# Nanobody swaps at a LytR C-terminal domain

A helical phenylalanine stood at the centre of the site, with aspartates along the same helix and alanines nearby. The target was a LytR C-terminal domain-containing protein from Pseudonocardiaceae, and the binder was a 118-residue nanobody.

Target sequence: MPLRVYNNSTITGLAARGAADFEAAGWTVTDTGGYNGRIPVSTVYYREGTAEKDAADFLADAFGLRAQPRFDGIEDSSPGVIVILTKDYQGA

Starting nanobody: QVQLQESGGGLVQAGGSLRLSCAGSGRPLSDFIMAWFRQAPGKEREFVSSISRSGNFTVYRDSVKGRFTIARDNAANAVYLQMNSLKPEDTAVYYCAAINFRRRLKYWGQGTQVTVSS

The predicted pose of the binder on its target:
């Protein structure tokens, strides 16, 4: 289950820090970058009705994140869990 | 505090099986995600497998997927790694880890040696 990790904050390096935390917990991160939206809390997004939900729930539990189905603003149809981090992410 | 003690390592021929155990004390392991890591001589410690607190979700390193199975028994305060179809490249010291990232807690065992002869 690949992860893509994005930074929805002004904190430099937040996506890379999150990716390192997730990789230390056995996840594969295939992309990092910025996110130009506004989310209220760091969230793990999954495709509804797929095996991504169980993966997202585990990741959210492990890191104190919110898990939600992908919304229309996430235009990527590729498989995998999308993590968008913001200022509330505490990290490892 | 959590103390972790691995057991079950040893010498086995390629194609063989071993079952590692990790016994916890001090705190319930049910508060933690549990994981196995390994470190071969001259290599960095690498992830092997992890399991959610309830045991309902597992993650595996690609090279062990289908051969290794992680399981936990929260009532026994233990986690296990069943290793089947062992290969010489699986030779390493295997470490059990208890992780709670939200509480910033990580504990390691002392390790158990697994040696797979060709």
């Amino acid at each position: 289950m690949p992860l893509r990790v994005y930074n929805n904050s002004t904190i430099t390096g937040l996506a890379a820090r999150g990716a390192a935390d997730f990789e230390a917990a056995g996840w594969t991160v295939t992309d990092t970058g910025g996110y130009n939206g506004r989310i209220p809390v760091s969230t793990v997004y999954y495709r509804e009705g797929t095996a991504e939900k169980d993966a997202a729930d585990f990741l959210a539990d492990a890191f104190g994140l919110r898990a939600q189905p992908r919304f229309d603003g996430i235009e990527d149809s590729s498989p995998g869990v999308i993590v968008i981090l913001t200022k509330d992410y505490q990290g490892a | 505090q959590v103390q972790l003690q691995e057991s079950g390592g040893g010498l086995v021929q390629a194609g063989g099986s071993l079952r590692l155990s990790c016994a916890g004390s001090g705190r319930p392991l049910s508060d933690f995600i549990m994981a196995w890591f390994r470190q071969a001589p001259g290599k960095e410690r690498e992830f092997v497998s992890s399991i959610s607190r309830s045991g309902n979700f597992t993650v595996y390193r690609d090279s062990v997927k289908g051969r290794f199975t992680i399981a936990r028994d929260n009532a026994a305060n233990a986690v296990y790694l069943q290793m089947n179809s062992l290969k010489p490249e699986d030779t390493a010291v295997y470490y059990c880890a208890a992780i709670n990232f939200r509480r910033r807690l990580k504990y390691w065992g002392q390790g158990t040696q697994v040696t797979v002869s060709s």

All structures and binding outcomes here were computed, and none was tested by experiment. Numbering runs sequentially along each chain, without an antibody numbering scheme. A script chose the swaps, all in the nanobody, and each mutant was built on and compared with the best design so far, called the reference.

In the starting model, the binder's Ile33 (CDR1), Ser52 and Phe57 (CDR2) surrounded the target's Phe58, and its Arg53 formed a salt bridge with the target's Asp61. Binder Phe47 (framework), Val59 (CDR2) and Phe101 (CDR3) covered a neighbouring patch comprising target Ala25, Gly26, Trp27 and Phe63.

## R102I and R104T

The CDR3 swaps R102I and R104T made the modelled interaction far weaker. Arg102 had only grazed the target's Ala62, while Arg104 had donated a hydrogen bond to the target's Gln90. No reliable pose emerged. Losing two positive charges beside an acidic surface may have mattered.

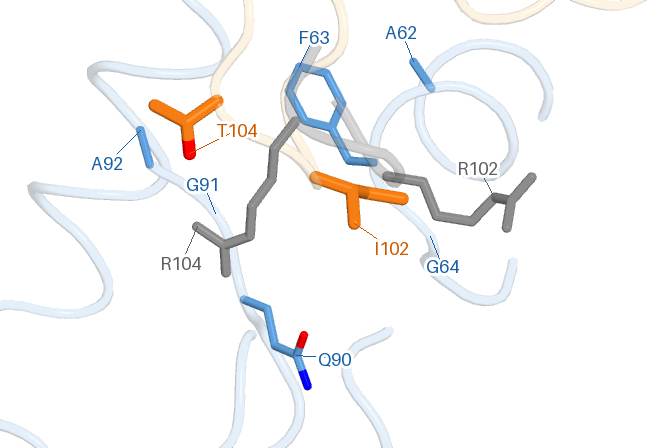
R102I and R104T near target Ala62, Phe63 and Gln90, with old side chains gray, new ones orange and target residues blue. In every panel, a dashed line is a polar contact in that particular model; a bond that most other predictions lack is treated as absent in the text.

## I33F and I51L

With I33F in CDR1 and I51L in CDR2, the mutant ranked lower. Phe33 kept the isoleucine's contacts with target Phe58 and Ala62 and also reached Ala25, while Leu51 lost a marginal touch on Phe58. Binder Phe57 traded target Trp27 and Asp54 for Asp57, and the salt bridge from binder Arg53 disappeared. The larger ring may have displaced its neighbours, so the starting design stayed.

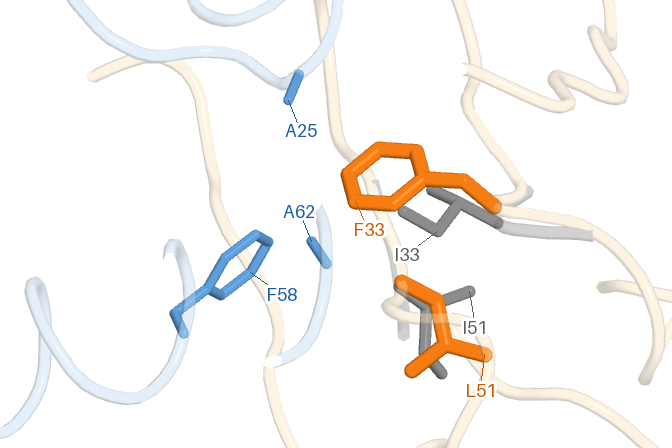
I33F and I51L by target Ala25, Phe58 and Ala62, with the old binder laid onto the new pose.

## F101I and R102P

The calculation strongly disfavored F101I with R102P. Phe101 had rested on target Ala25 and Phe63, and Arg102 had brushed Ala62, but the mutant could not be placed with confidence. Isoleucine branches next to the backbone and proline restricts it, so either might have distorted CDR3.

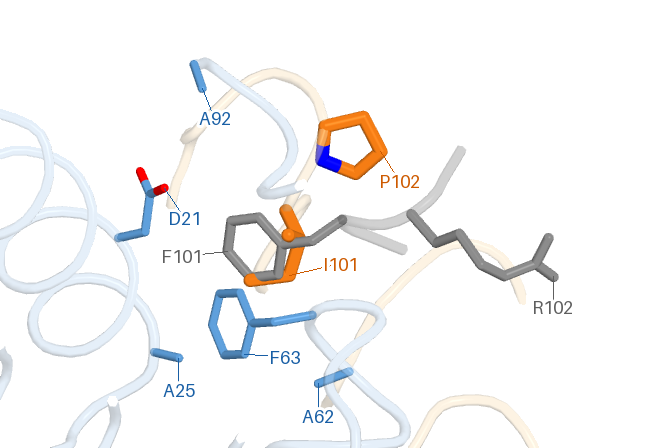
F101I and R102P near target Ala25, Ala62 and Phe63.

## S52E and F101L

Combining S52E in CDR2 with F101L in CDR3 gave a mutant predicted to bind far more tightly. The pose shifted. Leu101 left target Ala25, lay against Ala62, Phe63 and Ala92, and made a main-chain hydrogen bond with the backbone of Asp61. Glu52 touched target Phe58, as serine had.

Elsewhere, binder Arg102 gained a salt bridge to target Asp57, Ser50 met target Phe58, and Ile33 reached target Asp61. Binder Phe47 and Phe57 lost target Gly26 and Asp54, respectively. The smaller leucine plausibly let CDR3 settle against the helix end, although neither swap was tested alone. This mutant became the reference.

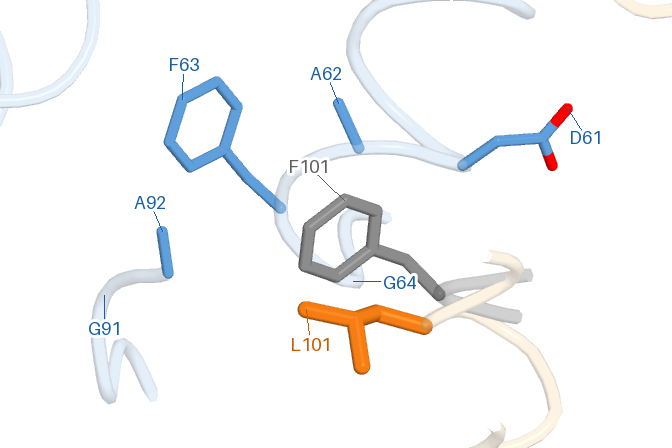
F101L by target Asp61, Ala62, Phe63 and Ala92, with the old binder laid onto the new pose.

## E52M and L101I

The predicted effect of E52M with L101I was strongly negative. Glu52 had touched target Phe58, and Leu101 had held the backbone bond to target Asp61. No dependable pose remained. Isoleucine matches leucine in size, so its earlier branching may have hindered that close approach, though methionine could also have contributed.

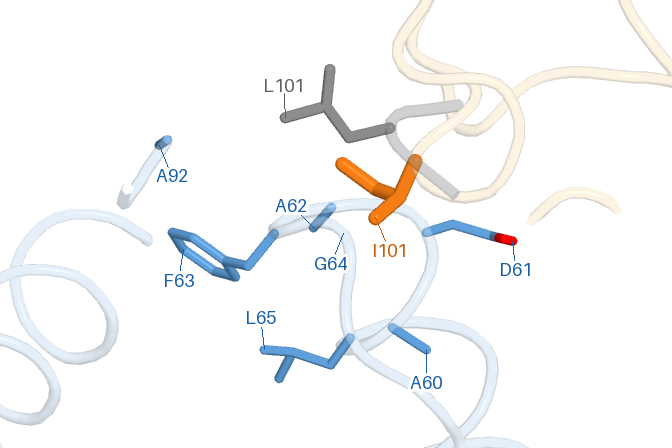
L101I near target Asp61, Ala62 and Phe63, laid onto the earlier pose.

## N56H and V59N

The modelled interaction grew stronger with the CDR2 swaps N56H and V59N. Asn56 had lacked a steady partner, whereas His56 hydrogen-bonded to the target's Asp54. Asn59 covered the same target residues as valine: Gly26, Trp27 and Phe58. Binder Phe57 regained target Asp54 but left Trp27, binder Arg102 packed against target Asp57, and binder Leu101 lost target Ala92.

A new donor facing a carboxylate offered the simplest explanation, without excluding a part for Asn59. Both swaps were carried forward.

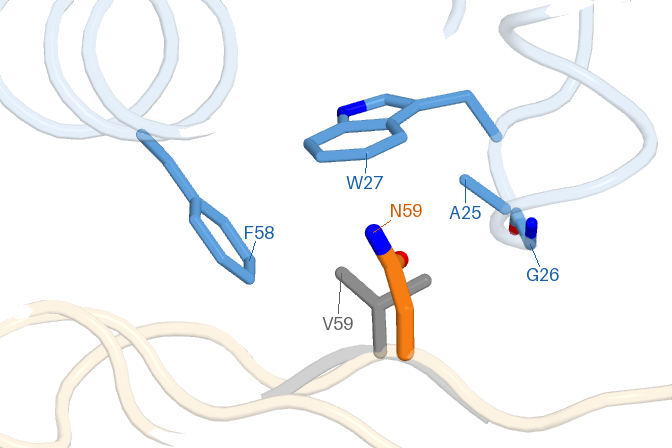
V59N beside target Gly26, Trp27 and Phe58.

## F57L and L101N

F57L with L101N left predicted binding about the same. Leu57 retained target Asp54, Ala55 and Phe58 but lost Met1. Asn101 preserved the backbone bond to target Asp61 and the packing on Ala62 and Phe63, and added a hydrogen bond to the Ala62 backbone. Binder Arg102 lost its packing on target Asp57.

Asparagine branches at the same carbon as leucine, which suggested that shape mattered more than hydrophobicity at 101. Gains and losses may also have cancelled. The reference was retained.

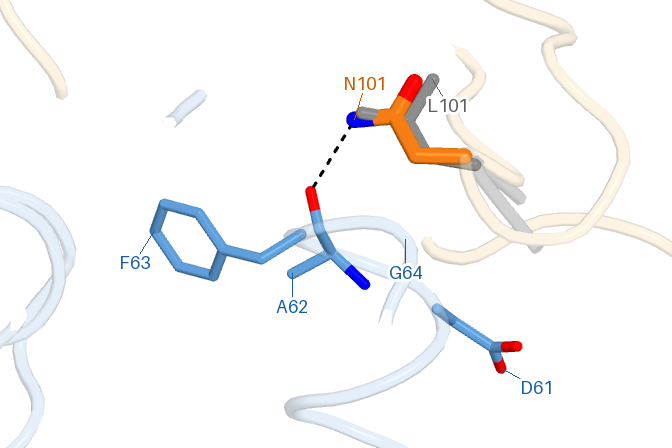
L101N beside target Asp61, Ala62 and Phe63.

## N59Y and L101Q

The mutant carrying N59Y and L101Q ranked far lower. Its pose was too uncertain to show what replaced the Asn59 contacts around target Trp27 or the Leu101 bond to target Asp61. Tyrosine added considerable bulk, and glutamine was longer than the leucine and asparagine tolerated at 101. Either could have spoiled the fit.

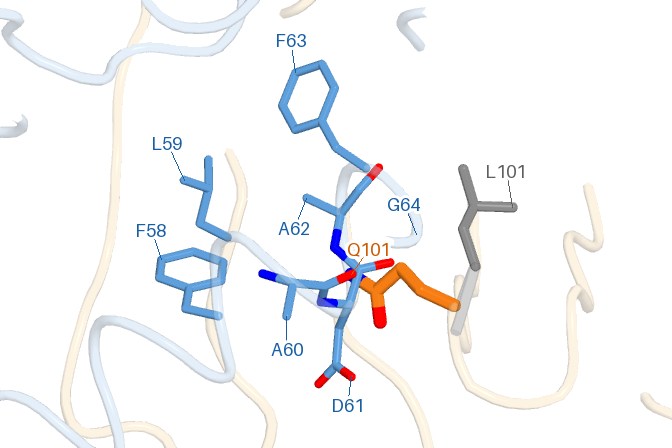
L101Q near target Asp61, Ala62 and Phe63, laid onto the earlier pose.

## L101Y and R102K

L101Y with R102K was predicted to bind much more weakly. In the reference, Arg102 lay along target Asp57, Ala60, Asp61, Gly64 and Leu65 and formed salt bridges to both aspartates. The mutant had no trustworthy pose. Lysine keeps the charge but lacks the broad guanidinium group suited to spanning carboxylates, and tyrosine may have crowded the place Leu101 had occupied.

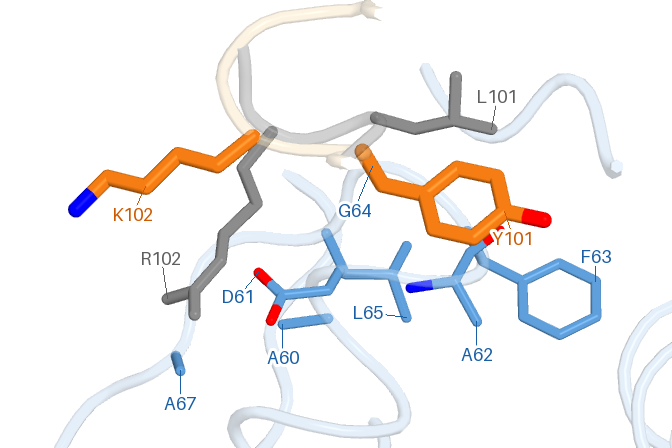
L101Y and R102K near target Asp61, Phe63 and Leu65, laid onto the earlier pose.

## I33T and L101E

Pairing I33T with L101E was heavily disfavored by the calculation. Ile33 had covered target Phe58, Asp61 and Ala62, with Leu101 also touching Ala62. No convincing complex formed in the model. Threonine offered less nonpolar surface, and glutamate brought negative charge near target Asp61, both plausible penalties.

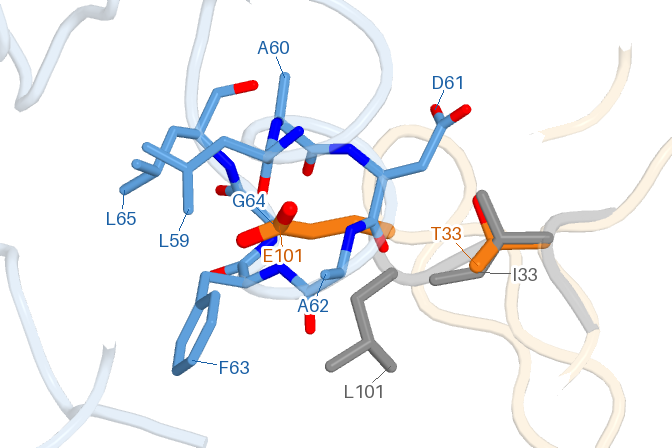
L101E and I33T near target Asp61, Ala62 and Phe63, laid onto the earlier pose.

## L101F and R102W

L101F and R102W sharply weakened the modelled interaction. The Leu101 backbone bond and Arg102 salt bridges gave way to an unresolved pose. Phenylalanine had been accommodated at 101 in the starting arrangement, but perhaps suited the shifted one less well, and tryptophan could not pair with the target's aspartates as arginine had.

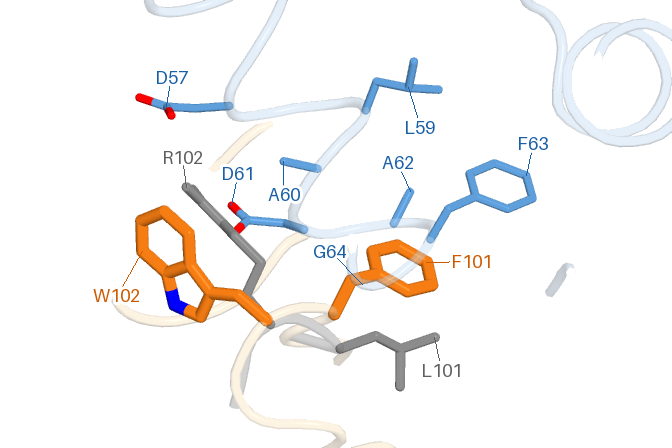
R102W and L101F near target Asp57, Asp61 and Phe63, laid onto the earlier pose.

## N59V and L101I

With N59V and L101I, the ranking fell a long way. Neither new side chain could be placed reliably. Valine had already packed on target Gly26, Trp27 and Phe58 in a former reference, so suspicion fell mainly on isoleucine, which may have disturbed the Leu101 backbone bond to target Asp61.

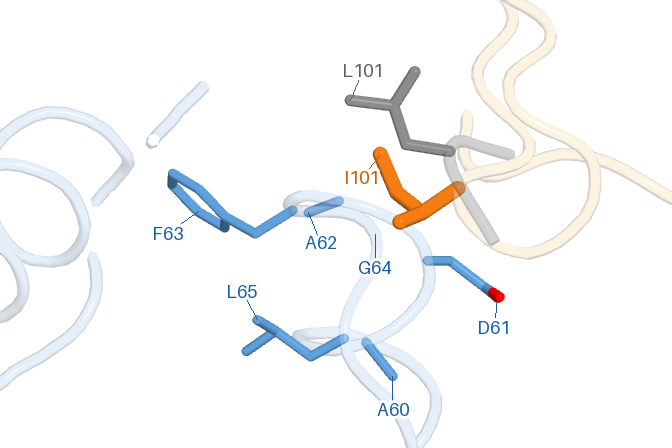
L101I near target Asp61, Ala62 and Gly64, laid onto the earlier pose.

## S54P and I99F

S54P in CDR2 and I99F in CDR3 had a large negative predicted effect. Binder Ser54 had made no steady contact, and Ile99 had only skimmed target Asp61 and Ala62, yet the mutant lacked a credible pose. The contacts did not explain this, and altered loop shape was only a possibility.

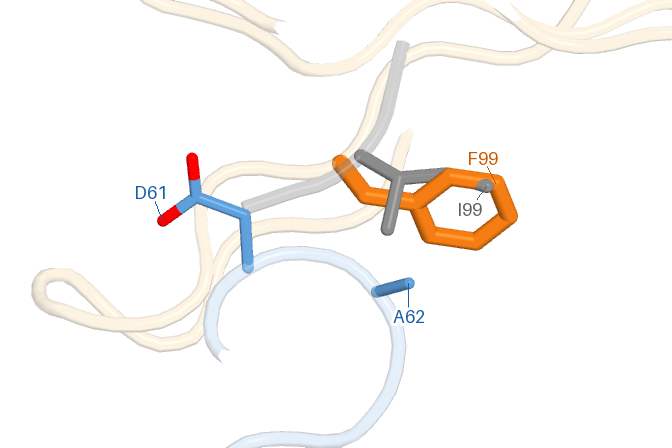
I99F near target Asp61 and Ala62, laid onto the earlier pose.

## S50D and L101F

Much weaker binding was predicted for S50D with L101F. Binder Ser50 had sat against target Phe58, and Leu101 against Ala62 and Phe63. The mutant's placement was uncertain. Burying a carboxylate beside an aromatic ring is generally costly, and the returning phenylalanine may have added to the penalty.

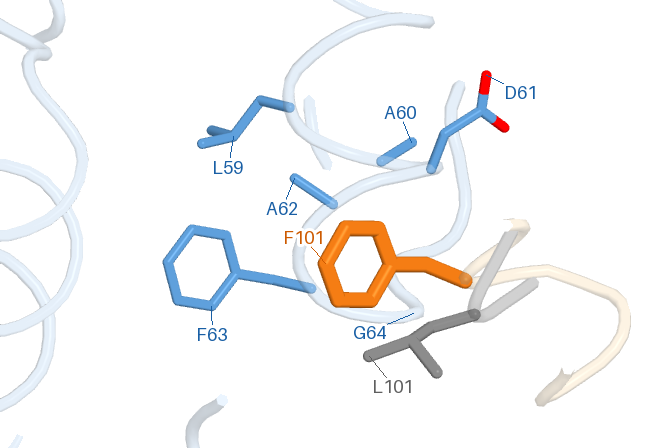
L101F near target Asp61, Ala62 and Phe63, laid onto the earlier pose.

## E52K and F57Y

The calculation ranked E52K with F57Y far below the reference. Glu52 had touched target Phe58 close to the like charge of target Asp54, while binder Phe57 had covered target Met1, Asp54, Ala55 and Phe58. Reversing the charge might have seemed helpful, but no reliable pose resulted, and the old contacts did not reveal why.

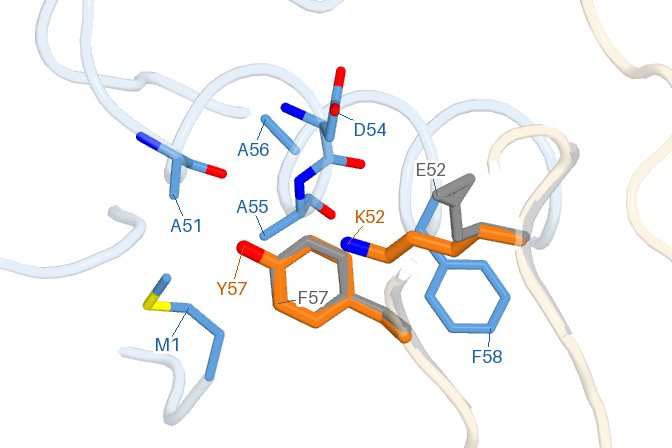
F57Y and E52K near target Ala51, Asp54 and Phe58, laid onto the earlier pose.

## N59D and R102K

N59D together with R102K was strongly disfavored in the calculation. Without a settled pose, the new contacts were unknown. Aspartate would have put charge where neutral Asn59 met target Trp27 and Phe58, and lysine may have been unable to reproduce the Arg102 bridges to target Asp57 and Asp61.

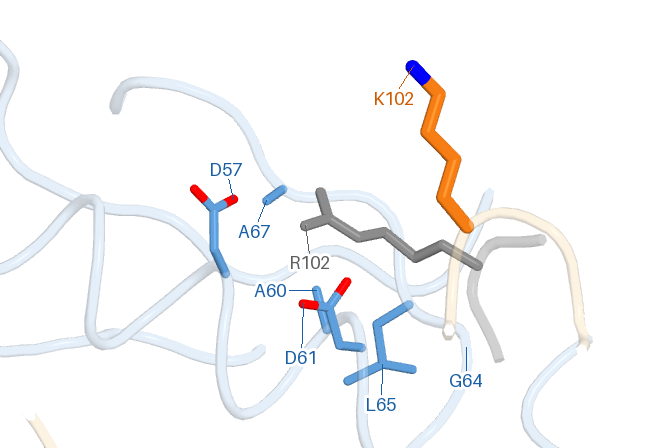
R102K near target Asp57, Asp61 and Leu65, laid onto the earlier pose.

## S50F and I51Y

The modelled interaction became much weaker with S50F and I51Y. Binder Ser50 had packed against target Phe58, and Ile51 had only just reached it. The mutant could not be positioned with confidence, perhaps because two added rings overfilled this part of CDR2.

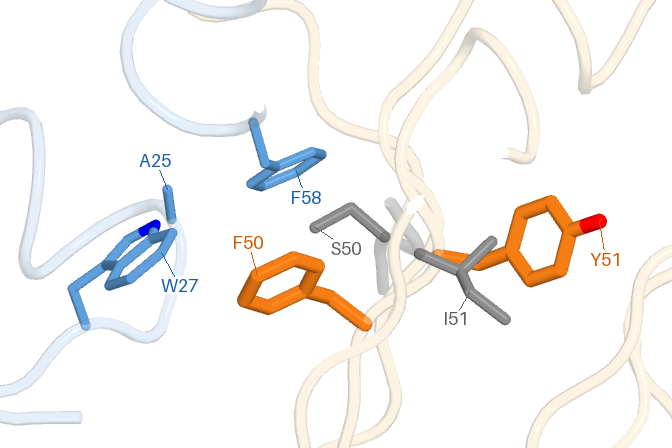
S50F and I51Y near target Ala25, Trp27 and Phe58.

## E52S and F57Y

E52S with F57Y was predicted to bind more tightly. Ser52 kept the contact with target Phe58 while removing the negative charge near target Asp54, which now accepted a hydrogen bond from binder Ser54. Tyr57 lost target Met1, kept Asp54, Ala55 and Phe58, and hydrogen-bonded to the backbone of target Ala51. Binder Arg53 gained packing on target Asp61.

The earlier E52K mutant also carried Tyr57, so serine was clearly preferred to lysine in the calculation. How the gain over the reference divided between the two swaps remained open. This mutant became the new reference.

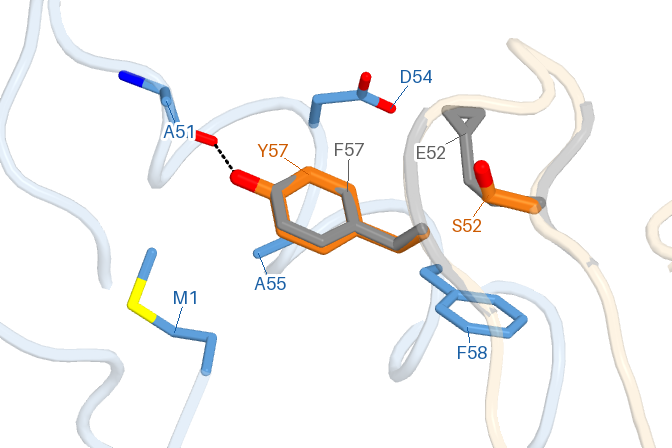
F57Y and E52S beside target Ala51, Asp54, Ala55 and Phe58.

## S52R and N100D

The predicted effect of S52R with N100D was steeply negative. Ser52 had packed on target Phe58, and Asn100 in CDR3 had lightly touched target Asp61. No dependable pose was found. Arginine, like lysine and methionine, may have been too long for a position that had accepted serine and glutamate, while Asp100 risked repelling target Asp61.

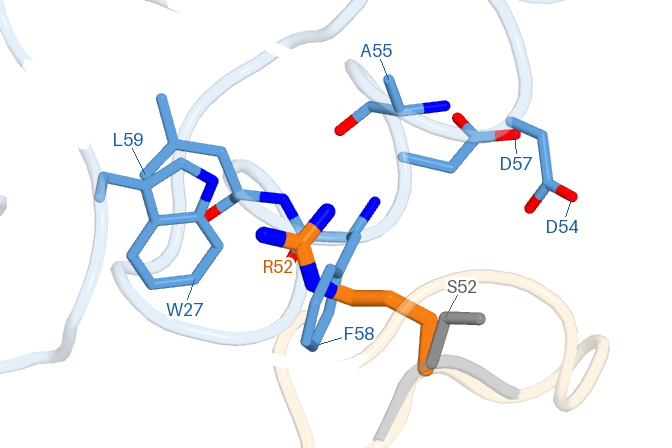
S52R near target Asp54, Asp57 and Phe58, laid onto the earlier pose.

## What the predictions favor at this site

The best design was the E52S and F57Y mutant, which had a confidently modelled interface and ranked far above the start. Its net swaps were N56H, F57Y, V59N and F101L.

Final nanobody: QVQLQESGGGLVQAGGSLRLSCAGSGRPLSDFIMAWFRQAPGKEREFVSSISRSGHYTNYRDSVKGRFTIARDNAANAVYLQMNSLKPEDTAVYYCAAINLRRRLKYWGQGTQVTVSS

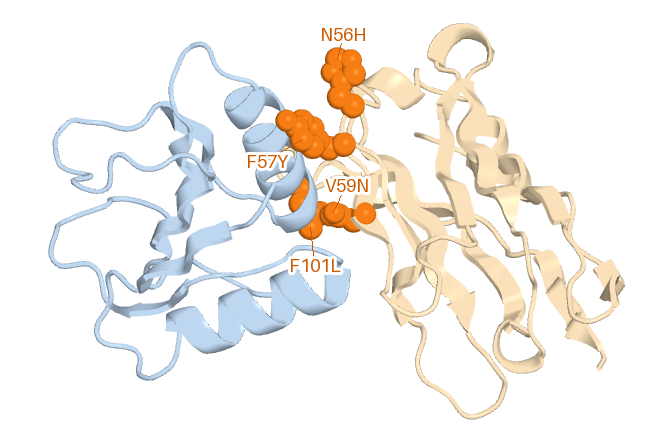
The final complex, with the target pale blue, the binder pale orange and side chains that differ from the start as orange spheres.

The predictions favored a close collar around target Phe58, built from aliphatic Ile33, small Ser50 and Ser52, and compact, neutral Asn59, which also covered target Gly26 and Trp27. Binder Tyr57 completed the collar with a ring for packing and a hydroxyl for the target backbone.

The target's aspartates were best met by donors and positive charges: binder Ser54 and His56 at Asp54, Arg53 at Asp61, and Arg102 spanning Asp57 and Asp61. At binder position 101, leucine, or the similarly shaped asparagine, was compatible with the backbone bond to target Asp61.

Because swaps came in pairs, the cautions are inferences. The calculations argued against replacing Arg102, even with lysine, and against β-branched, longer or aromatic residues at 101. They also disfavored mutants with extra bulk around target Phe58, proline in the binding loops, or new negative charge at binder positions 50, 59, 100 and 101.